The target is an ImmA/IrrE family metallo-endopeptidase from Corynebacterium, possibly a single domain of the full protein. The site spans its N-terminal helix and nearby helices and loops, and the binder is a 112-residue nanobody.

Target sequence: MTKSLHDLATLHHIHITWHTGGPKGAWLPSTRQISLRADMSDTQTLCTLAHELGHALQRHHACSDGKQERQADKWAANTLITIDEYAQAELLHDGHPGAIADELGVTRHLVEAWQSIYENQLTLRKAA

Starting nanobody: EVQLVESGGGLVQAGGSLRLSCVASGITSFDYHGAWYRQPPGNERDWVATIRGDRPIYADSVKGRFTVSRDNAKNTLYLQMNSLEPEDTATYYCWDQIFKIWGQGTLVTVSS

Predicted structure:
């Protein structure tokens, strides 16, 4: 399931490791490592890895702030969810993020991040 | 180097069929997400079909006529196009969302 994301990490010289307990994931810039918690579902692992890659590829600090967290979420959402897939799932489930998340095989948190991005992008297009 | 290469395009009469292939090299591709787009002559690139895991979705204009699939062992994305119409004439591109790369494209011409 996550082989493509592992290859992306390798392309950027990022090493993926596993840990027990604590946070779901961590980006460790001093050693260029992403650490993932071992007890997660496949969906949680996928979304966590994408989120940490968002930190890594945007060169975020080890102790990220709220802006960096939103940027990592934005990267993960834009990488794991396409507008065409989302549009179909939204119509089917009437915009309900939990049902859309189940349909798309991602976390509810990530669908909510996508929804925020889409609303902002629509606002920017109207202002142009 | 990382690249996607489409093949299988050509000239076909309306009502005919073609099967497009997109082979990825330098990476594992399409294990999560693969998509086909097309660009008709003089027009913008339009989404055609996506496969996510084992879940295909299609643009309304091709639903029921086109089938997207993949073979992870061959690192290949496929598009089976049946009941082709002249309006399907376009250059077809594959897309990898993870690496955000396009293929070079393969031309499909459907004559009436």
């Amino acid at each position: 399931m996550t082989k493509s994301l592992h290859d992306l990490a390798t392309l950027h010289h990022i090493h993926i490791t596993w840990h027990t307990g604590g946070p779901k994931g961590a980006w460790l810039p001093s050693t260029r490592q992403i650490s993932l918690r071992a007890d997660m579902s496949d969906t949680q692992t996928l979304c966590t890895l994408a989120h940490e890659l968002g930190h890594a590829l945007q060169r975020h600090h080890a102790c990220s702030d709220g802006k960096q967290e939103r940027q990592a979420d934005k990267w993960a959402a834009n990488t794991l969810i396409t507008i065409d897939e989302y549009a179909q799932a939204e119509l089917l489930h009437d915009g309900h993020p939990g049902a859309i998340a189940d349909e798309l095989g991602v976390t509810r948190h990530l669908v909510e991040a996508w929804q925020s991005i889409y609303e902002n992008q629509l606002t920017l297009r109207k202002a142009a | 180097e990382v690249q996607l290469v489409e093949s299988g395009g050509g000239l076909v009469q309306a009502g005919g069929s073609l099967r497009l292939s997109c082979v990825a090299s330098g990476i594992t591709s399409f294990d999560y997400h693969g998509a086909w787009y097309r660009q008709p002559p003089g027009n913008e690139r339009d989404w055609v079909a996506t496969i996510r895991g084992d879940r295909p979705i299609y643009a309304d204009s091709v639903k029921g006529r086109f089938t997207v699939s993949r073979d992870n062992a061959k690192n290949t994305l496929y598009l089976q196009m049946n009941s082709l119409e002249p309006e399907d004439t376009a250059t077809y591109y594959c897309w990898d969302q993870i690496f955000k790369i396009w293929g070079q494209g393969t031309l499909v011409t459907v004559s009436s």

All structures and outcomes here are computed, and experiments might show something different. Numbering is sequential along each chain, not by an antibody scheme. Mutations are always in the binder, and each variant is built on the baseline, the best design up to that point.

The first variant combines p.Phe30Met and p.Arg52Phe. Phe30 only grazes target Ser4. Arg52, in CDR2, forms a salt bridge with target Glu85 and hydrogen bonds to the backbone of Leu80 and Leu104. The variant is predicted to underperform the baseline by a wide margin. Phe52 still rests against Glu85 and Leu104 but cannot make the polar contacts. That loss is the likely cause, though the mutations are not tested separately.

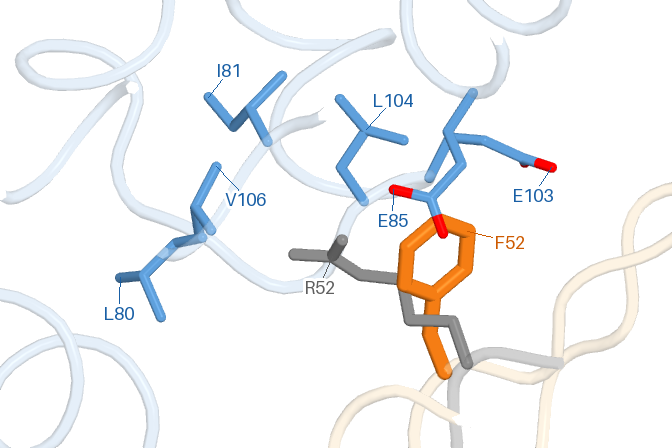
Close-up of p.Arg52Phe with target Leu80, Glu85 and Leu104, showing the old side chain in gray, the new one in orange and target residues in blue. These views use one predicted model apiece and draw its polar contacts as dashes; the text counts only contacts that most of the models share.

In CDR1, p.His33Thr replaces a ring that lies against target Thr82. The binder bearing it is predicted to engage the target more tightly, and becomes the baseline. Thr33 merely brushes target Glu85, so the contacts do not explain the gain.

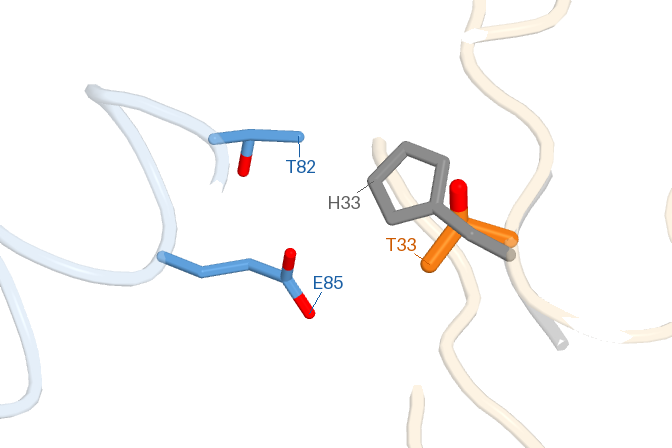
Close-up of p.His33Thr with target Thr82 and Glu85.

In CDR3, p.Lys100Tyr changes a residue that hydrogen bonds to target Thr79. Carrying it, the binder forms a much weaker modelled interaction. Tyr100 finds no stable contact, and binder Tyr32 loses its bond to the target Leu80 backbone. A rigid ring probably cannot reach where the flexible lysine does.

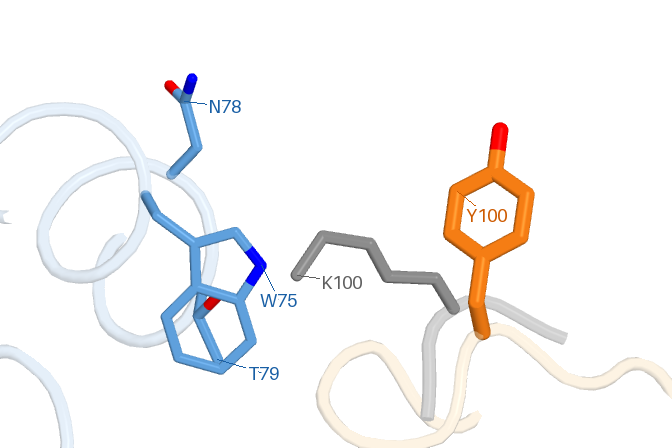
Close-up of p.Lys100Tyr with target Trp75, Asn78 and Thr79.

The mutation p.Asp31Glu lengthens a CDR1 side chain that hydrogen bonds to target Ser4 and to the backbone of Lys3 and Ser4. This change disfavors predicted binding. Glu31 keeps the backbone bonds and reaches target Met1, but loses the Ser4 side-chain bond. The shorter aspartate seems better sized to cap the start of this helix, where backbone NH groups are exposed.

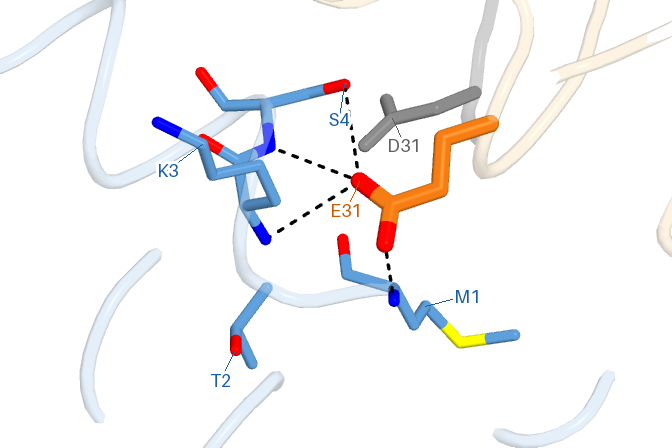
Close-up of p.Asp31Glu with target Met1, Lys3 and Ser4.

Nearby, p.Thr28Leu alters a residue that leans on target Lys3, hydrogen bonds to Asp7, and bonds through its backbone to Ser4 and Asp7. With leucine in place, predicted binding falls. Leu28 holds no lasting contact, and binder Ile27 settles against target Asp7 and Leu11. Losing the hydroxyl probably frees the loop to shift.

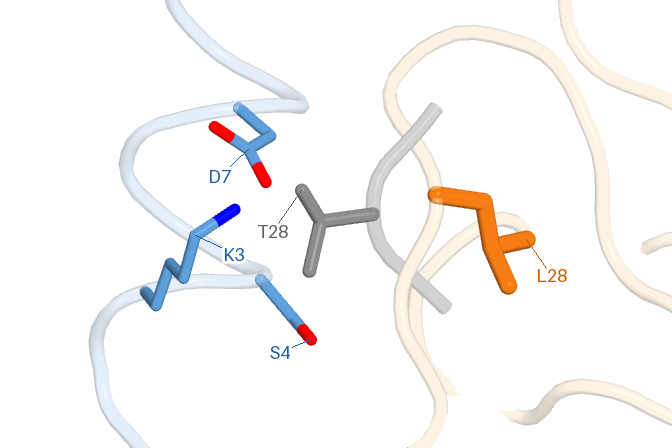
Close-up of p.Thr28Leu with target Lys3, Ser4 and Asp7.

Another variant pairs p.Thr28Asn with p.Ile98Met, changing that same threonine and a CDR3 residue nestled against target Ser4, Leu5 and Leu8. It is predicted to fall far short of the baseline. No reliable pose emerges, so neither mutation can be singled out.

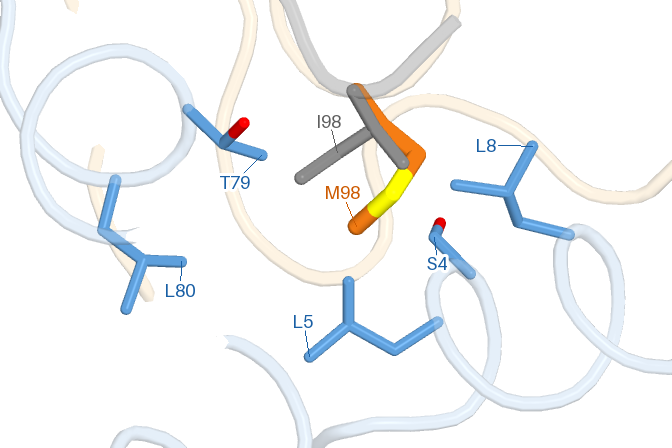
Close-up of p.Ile98Met with target Ser4, Leu5 and Leu8.

The mutation p.Thr33Asn puts an amide where threonine lightly touches target Glu85. The binder bearing it is expected to engage the target less tightly. Asn33 gains a hydrogen bond to Glu85, so the contacts do not account for the decline. An added bond need not mean a better design.

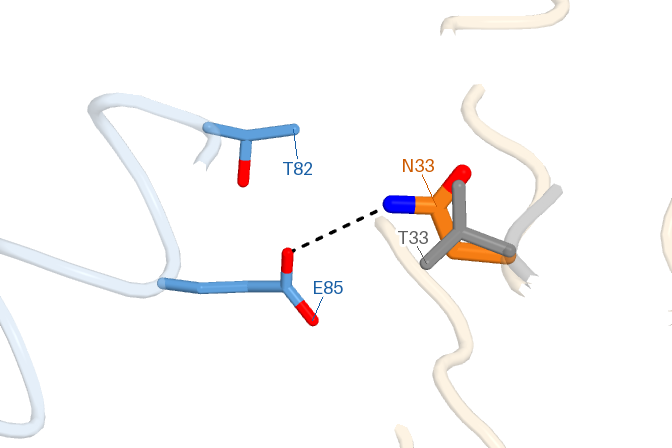
Close-up of p.Thr33Asn with target Thr82 and Glu85.

In CDR3, p.Gln97Ile replaces a residue that hydrogen bonds to the target Asn78 backbone and lies against Thr79 and Thr82. Carrying it, the binder forms a far weaker predicted interaction. Ile97 keeps the packing but loses the bond, and the salt bridge from binder Arg55 to target Glu103 also goes. This stretch of target backbone appears to need a polar partner.

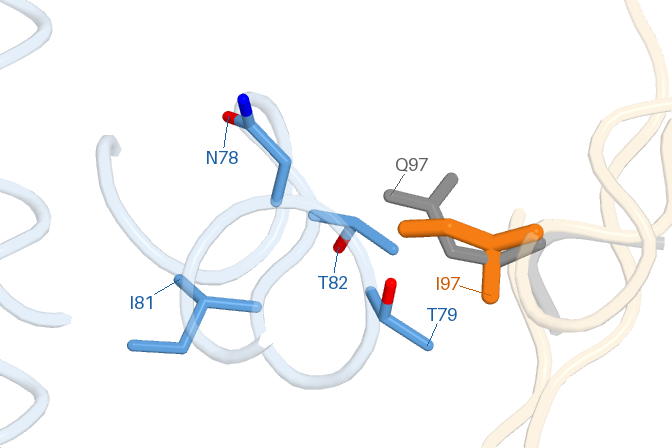
Close-up of p.Gln97Ile with target Asn78, Thr79 and Thr82.

The mutation p.Phe99Leu shrinks a CDR3 side chain that covers target Ser4, Asp7, Leu8 and Leu11. It strongly disfavors binding in the model. Leu99 reaches only Leu8, and binder Thr28 loses its backbone bonds to the helix. The broad ring probably both covers this helix face and steadies CDR1 beside it.

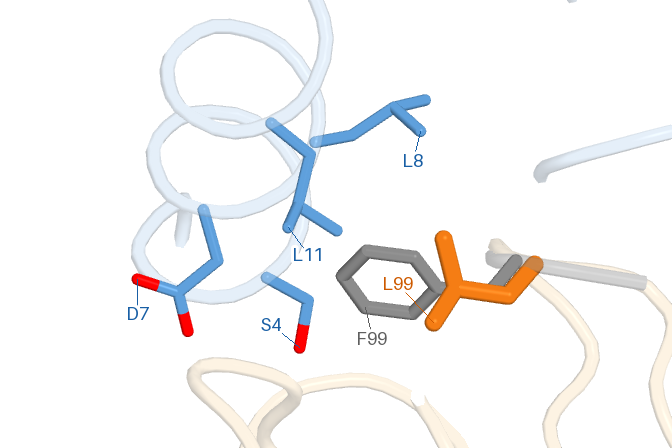
Close-up of p.Phe99Leu with target Ser4, Asp7, Leu8 and Leu11.

Next, p.Tyr32Arg comes with p.Tyr58Trp. Tyr32 sits against target Thr2, Leu46 and Leu80 and bonds to the Leu80 backbone, while Tyr58 skims target Gln88. With both in place, computed binding falls. Arg32 turns to target Met1 and the Gly105 backbone, and the Trp58 backbone bonds to Gln88. A charge may suit the leucine patch poorly, but the two effects cannot be separated.

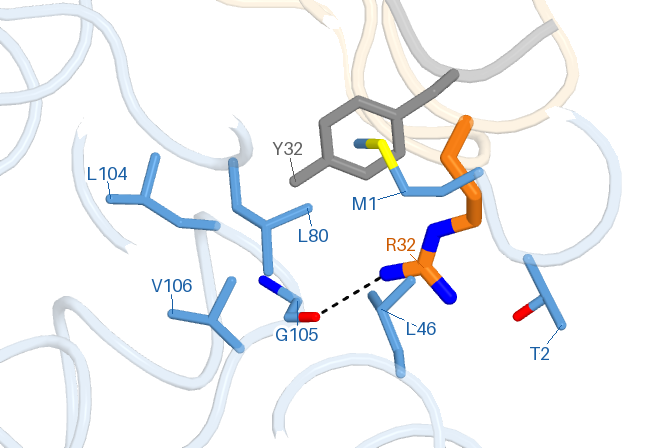
Close-up of p.Tyr32Arg with target Met1, Leu46, Leu80 and Gly105.

The same tyrosine changes in p.Tyr32Val, together with p.Thr50Ile at a CDR2 residue that rests on target Glu85. This binder is predicted to outbind the baseline by a wide margin, and replaces it. Val32 makes only glancing contacts, while Ile50 lies across target Asp84 and Glu85. Framework Tyr37 now hydrogen bonds to Asp84, although binder Asp46 also nears that like charge. The binder may be seating itself better against this helix, but neither mutation alone can be credited.

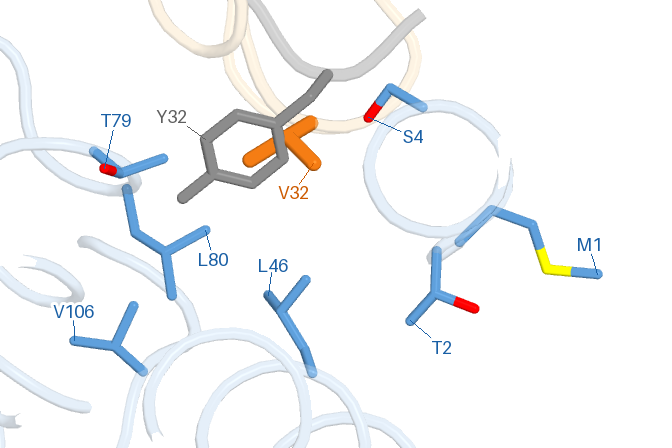
Close-up of p.Tyr32Val with target Met1, Ser4, Leu46 and Leu80.

The pair p.Ile50Thr and p.Ile98Val undoes the change beside target Asp84 and Glu85 and trims a residue now touching target Ser4, Leu5 and Thr79. The variant is predicted to bind about as tightly as the baseline, which is kept. Thr50 hydrogen bonds to target Thr82, and Val98 retains Leu5 and Thr79. Both positions seem to accept these smaller branched residues, unless their effects cancel.

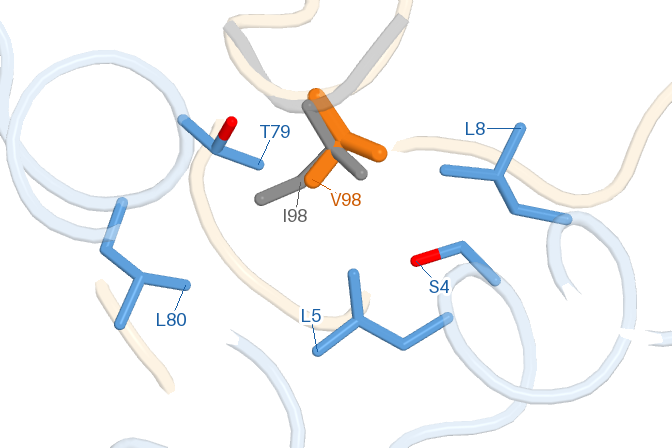
Close-up of p.Ile98Val with target Ser4, Leu5 and Thr79.

The mutation p.Lys100Asn shortens a residue that now hydrogen bonds to the target Asn78 backbone. Carrying it, the binder forms a much weaker computed interaction. Like tyrosine before it, Asn100 has no persistent contact. Polarity alone seems insufficient without the reach or charge of lysine.

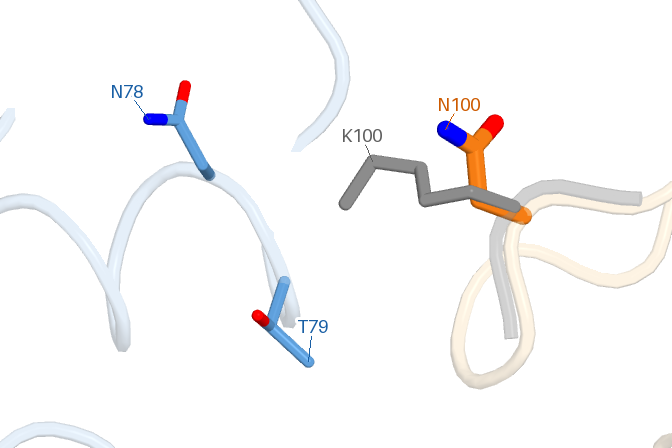
Close-up of p.Lys100Asn with target Asn78 and Thr79.

With p.Gln97Arg, the residue replaced bonds to the backbone of target Asn78 and Ile81 and touches Thr82. The mutation heavily disfavors predicted binding. Arg97 instead bonds to the Leu80 backbone and forms a salt bridge with Glu85, while binder Asp31 loses its backbone bonds to Lys3 and Ser4. The longer side chain probably overshoots its site and displaces the binder.

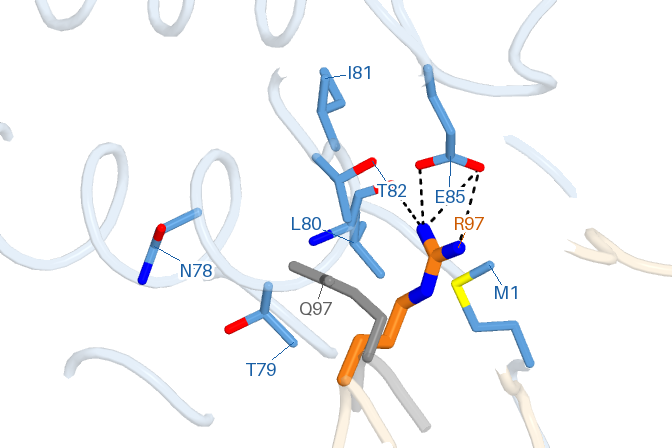
Close-up of p.Gln97Arg with target Asn78, Leu80, Ile81 and Glu85.

One variant joins p.Asp31His and p.Ile98Phe. Asp31 bonds to target Lys3 and Ser4, and Ile98 fits against Ser4, Leu5 and Thr79. With both in place, predicted binding drops steeply. The complex has no trustworthy pose. Either ring could crowd the start of the helix, but the cause is unresolved.

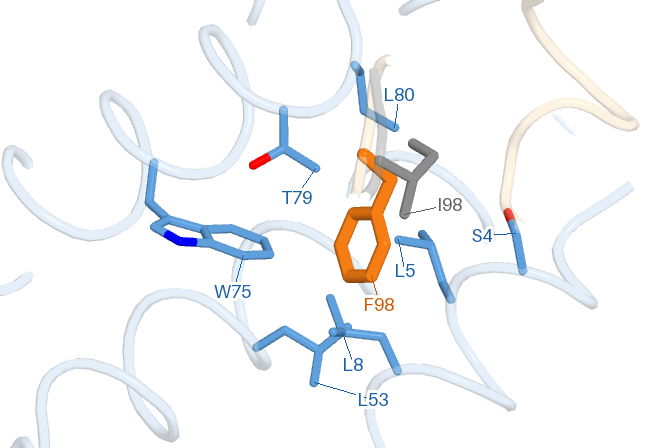
Close-up of p.Ile98Phe with target Ser4, Leu5 and Thr79, the variant laid onto the earlier design's pose.

On its own, p.Asp31Trp exchanges the carboxylate at target Lys3 and Ser4 for a large aromatic group. This binder is predicted to underperform the baseline greatly. Trp31 keeps no regular contact, and binder Ile98 slips off target Thr79. Tryptophan cannot accept the helix-capping bonds, and its bulk may add to the cost.

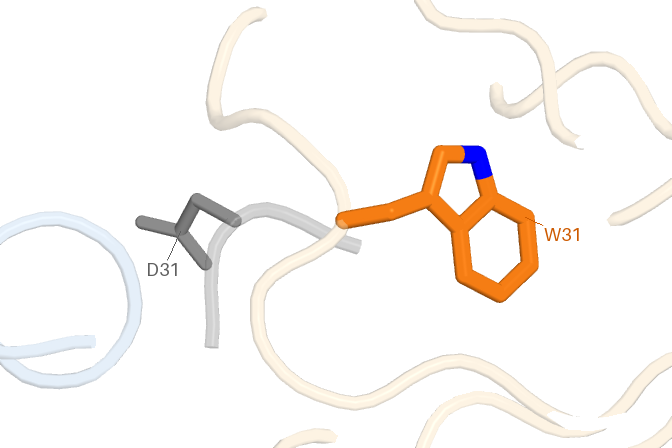
Close-up of p.Asp31Trp, with the old binder laid onto the new pose.

The mutation p.Asp31Leu offers those same target residues a nonpolar side chain closer in shape to aspartate. The binder bearing it engages the target far less tightly in the model. Leu31 also lacks a stable contact, and binder Thr28 loses its backbone bond to target Asp7. This suggests that the carboxylate matters, beyond size alone.

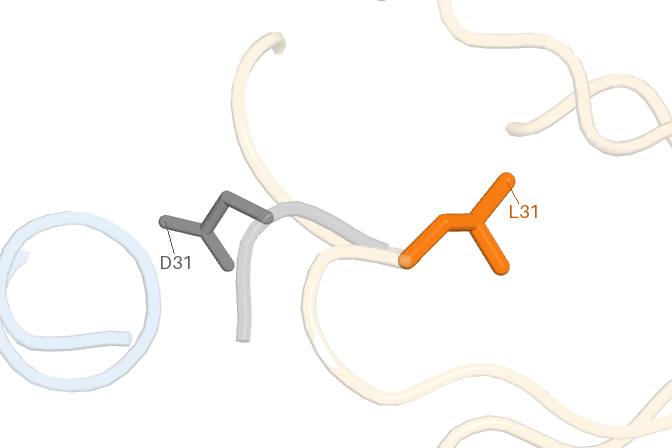
Close-up of p.Asp31Leu, with the old binder laid onto the new pose.

The mutation p.Gln97Asn shortens the amide that bonds to the backbone of target Asn78 and Ile81. Carrying it, the binder forms a stronger predicted interaction, and becomes the baseline. Asn97 keeps those bonds, adds the Thr79 backbone and still touches Thr82. A shorter, less flexible amide probably fits this backbone more closely.

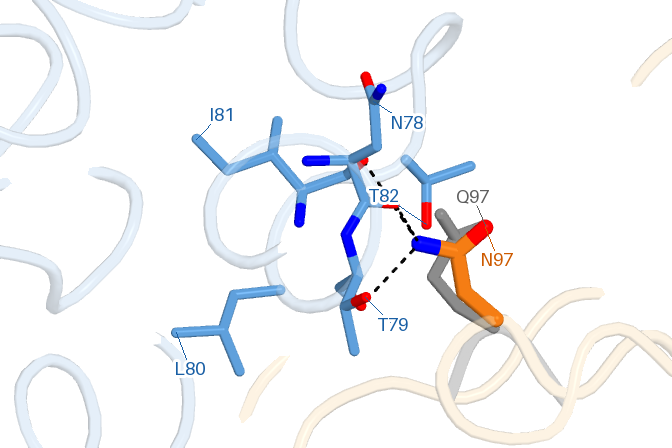
Close-up of p.Gln97Asn with target Asn78, Thr79, Ile81 and Thr82.

The reversion p.Thr33His restores the original residue where threonine only skims target Thr82 and Glu85. It has a roughly neutral influence on predicted binding, so threonine stays. His33 contacts target Leu80 and bonds to Glu85, while binder Asn97 loses its bond to Ile81. These changes may offset each other, and the earlier advantage of threonine appears to depend on its surroundings.

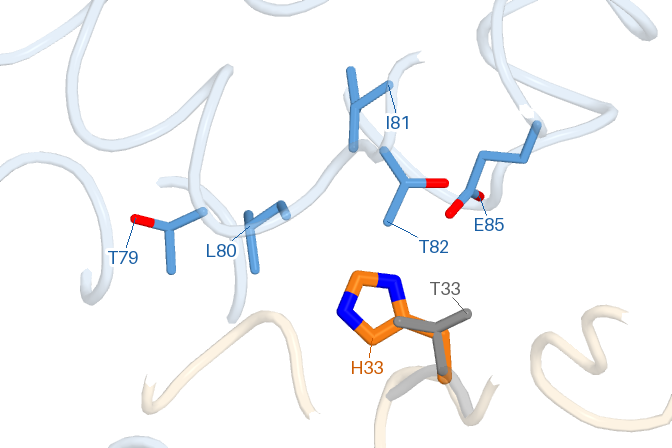
Close-up of p.Thr33His with target Leu80, Thr82 and Glu85.

The best design overall carries p.Tyr32Val, p.His33Thr, p.Thr50Ile and p.Gln97Asn. It is predicted to bind far better than the starting nanobody, with a confidently modelled interface.

Final nanobody: EVQLVESGGGLVQAGGSLRLSCVASGITSFDVTGAWYRQPPGNERDWVAIIRGDRPIYADSVKGRFTVSRDNAKNTLYLQMNSLEPEDTATYYCWDNIFKIWGQGTLVTVSS

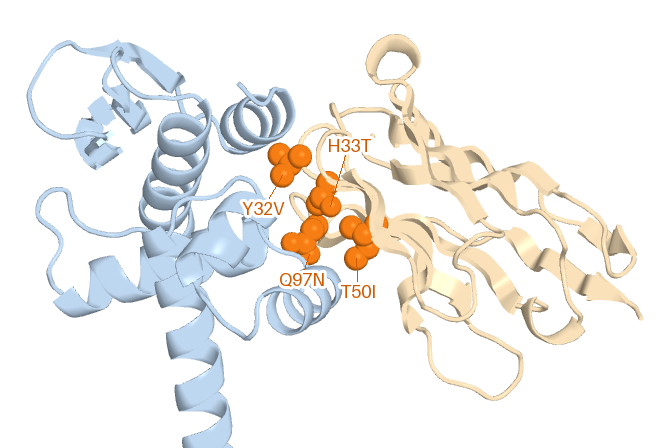
The final complex, with the target in pale blue, the binder in pale orange and side chains that differ from the start as orange spheres.

At the target's N-terminal helix, the predictions favor a short carboxylate at binder position 31, a small hydroxyl residue at 28, a branched nonpolar residue at 98 and an aromatic ring at 99. Along the backbone from target Asn78 to Ile81, they favor a short amide at binder position 97 and lysine at 100.

Around target Asp84 and Glu85, the favored design uses binder Tyr37, Trp47, Ile50 and Ile57 for packing. Binder Arg52 and Arg55 pair with target Glu85 and Glu103, although neither arginine is tested alone. Valine at binder position 32 is favored in combination with other changes, and positions 33 and 50 allow some latitude.

The predictions argue against nonpolar replacements at binder positions 28, 31 and 97, longer side chains at 31 and 97, leucine at 99, and tyrosine or asparagine at 100. They also give no support to adding a hydrogen bond or salt bridge to target Glu85 at the expense of existing bonds to the target's backbone.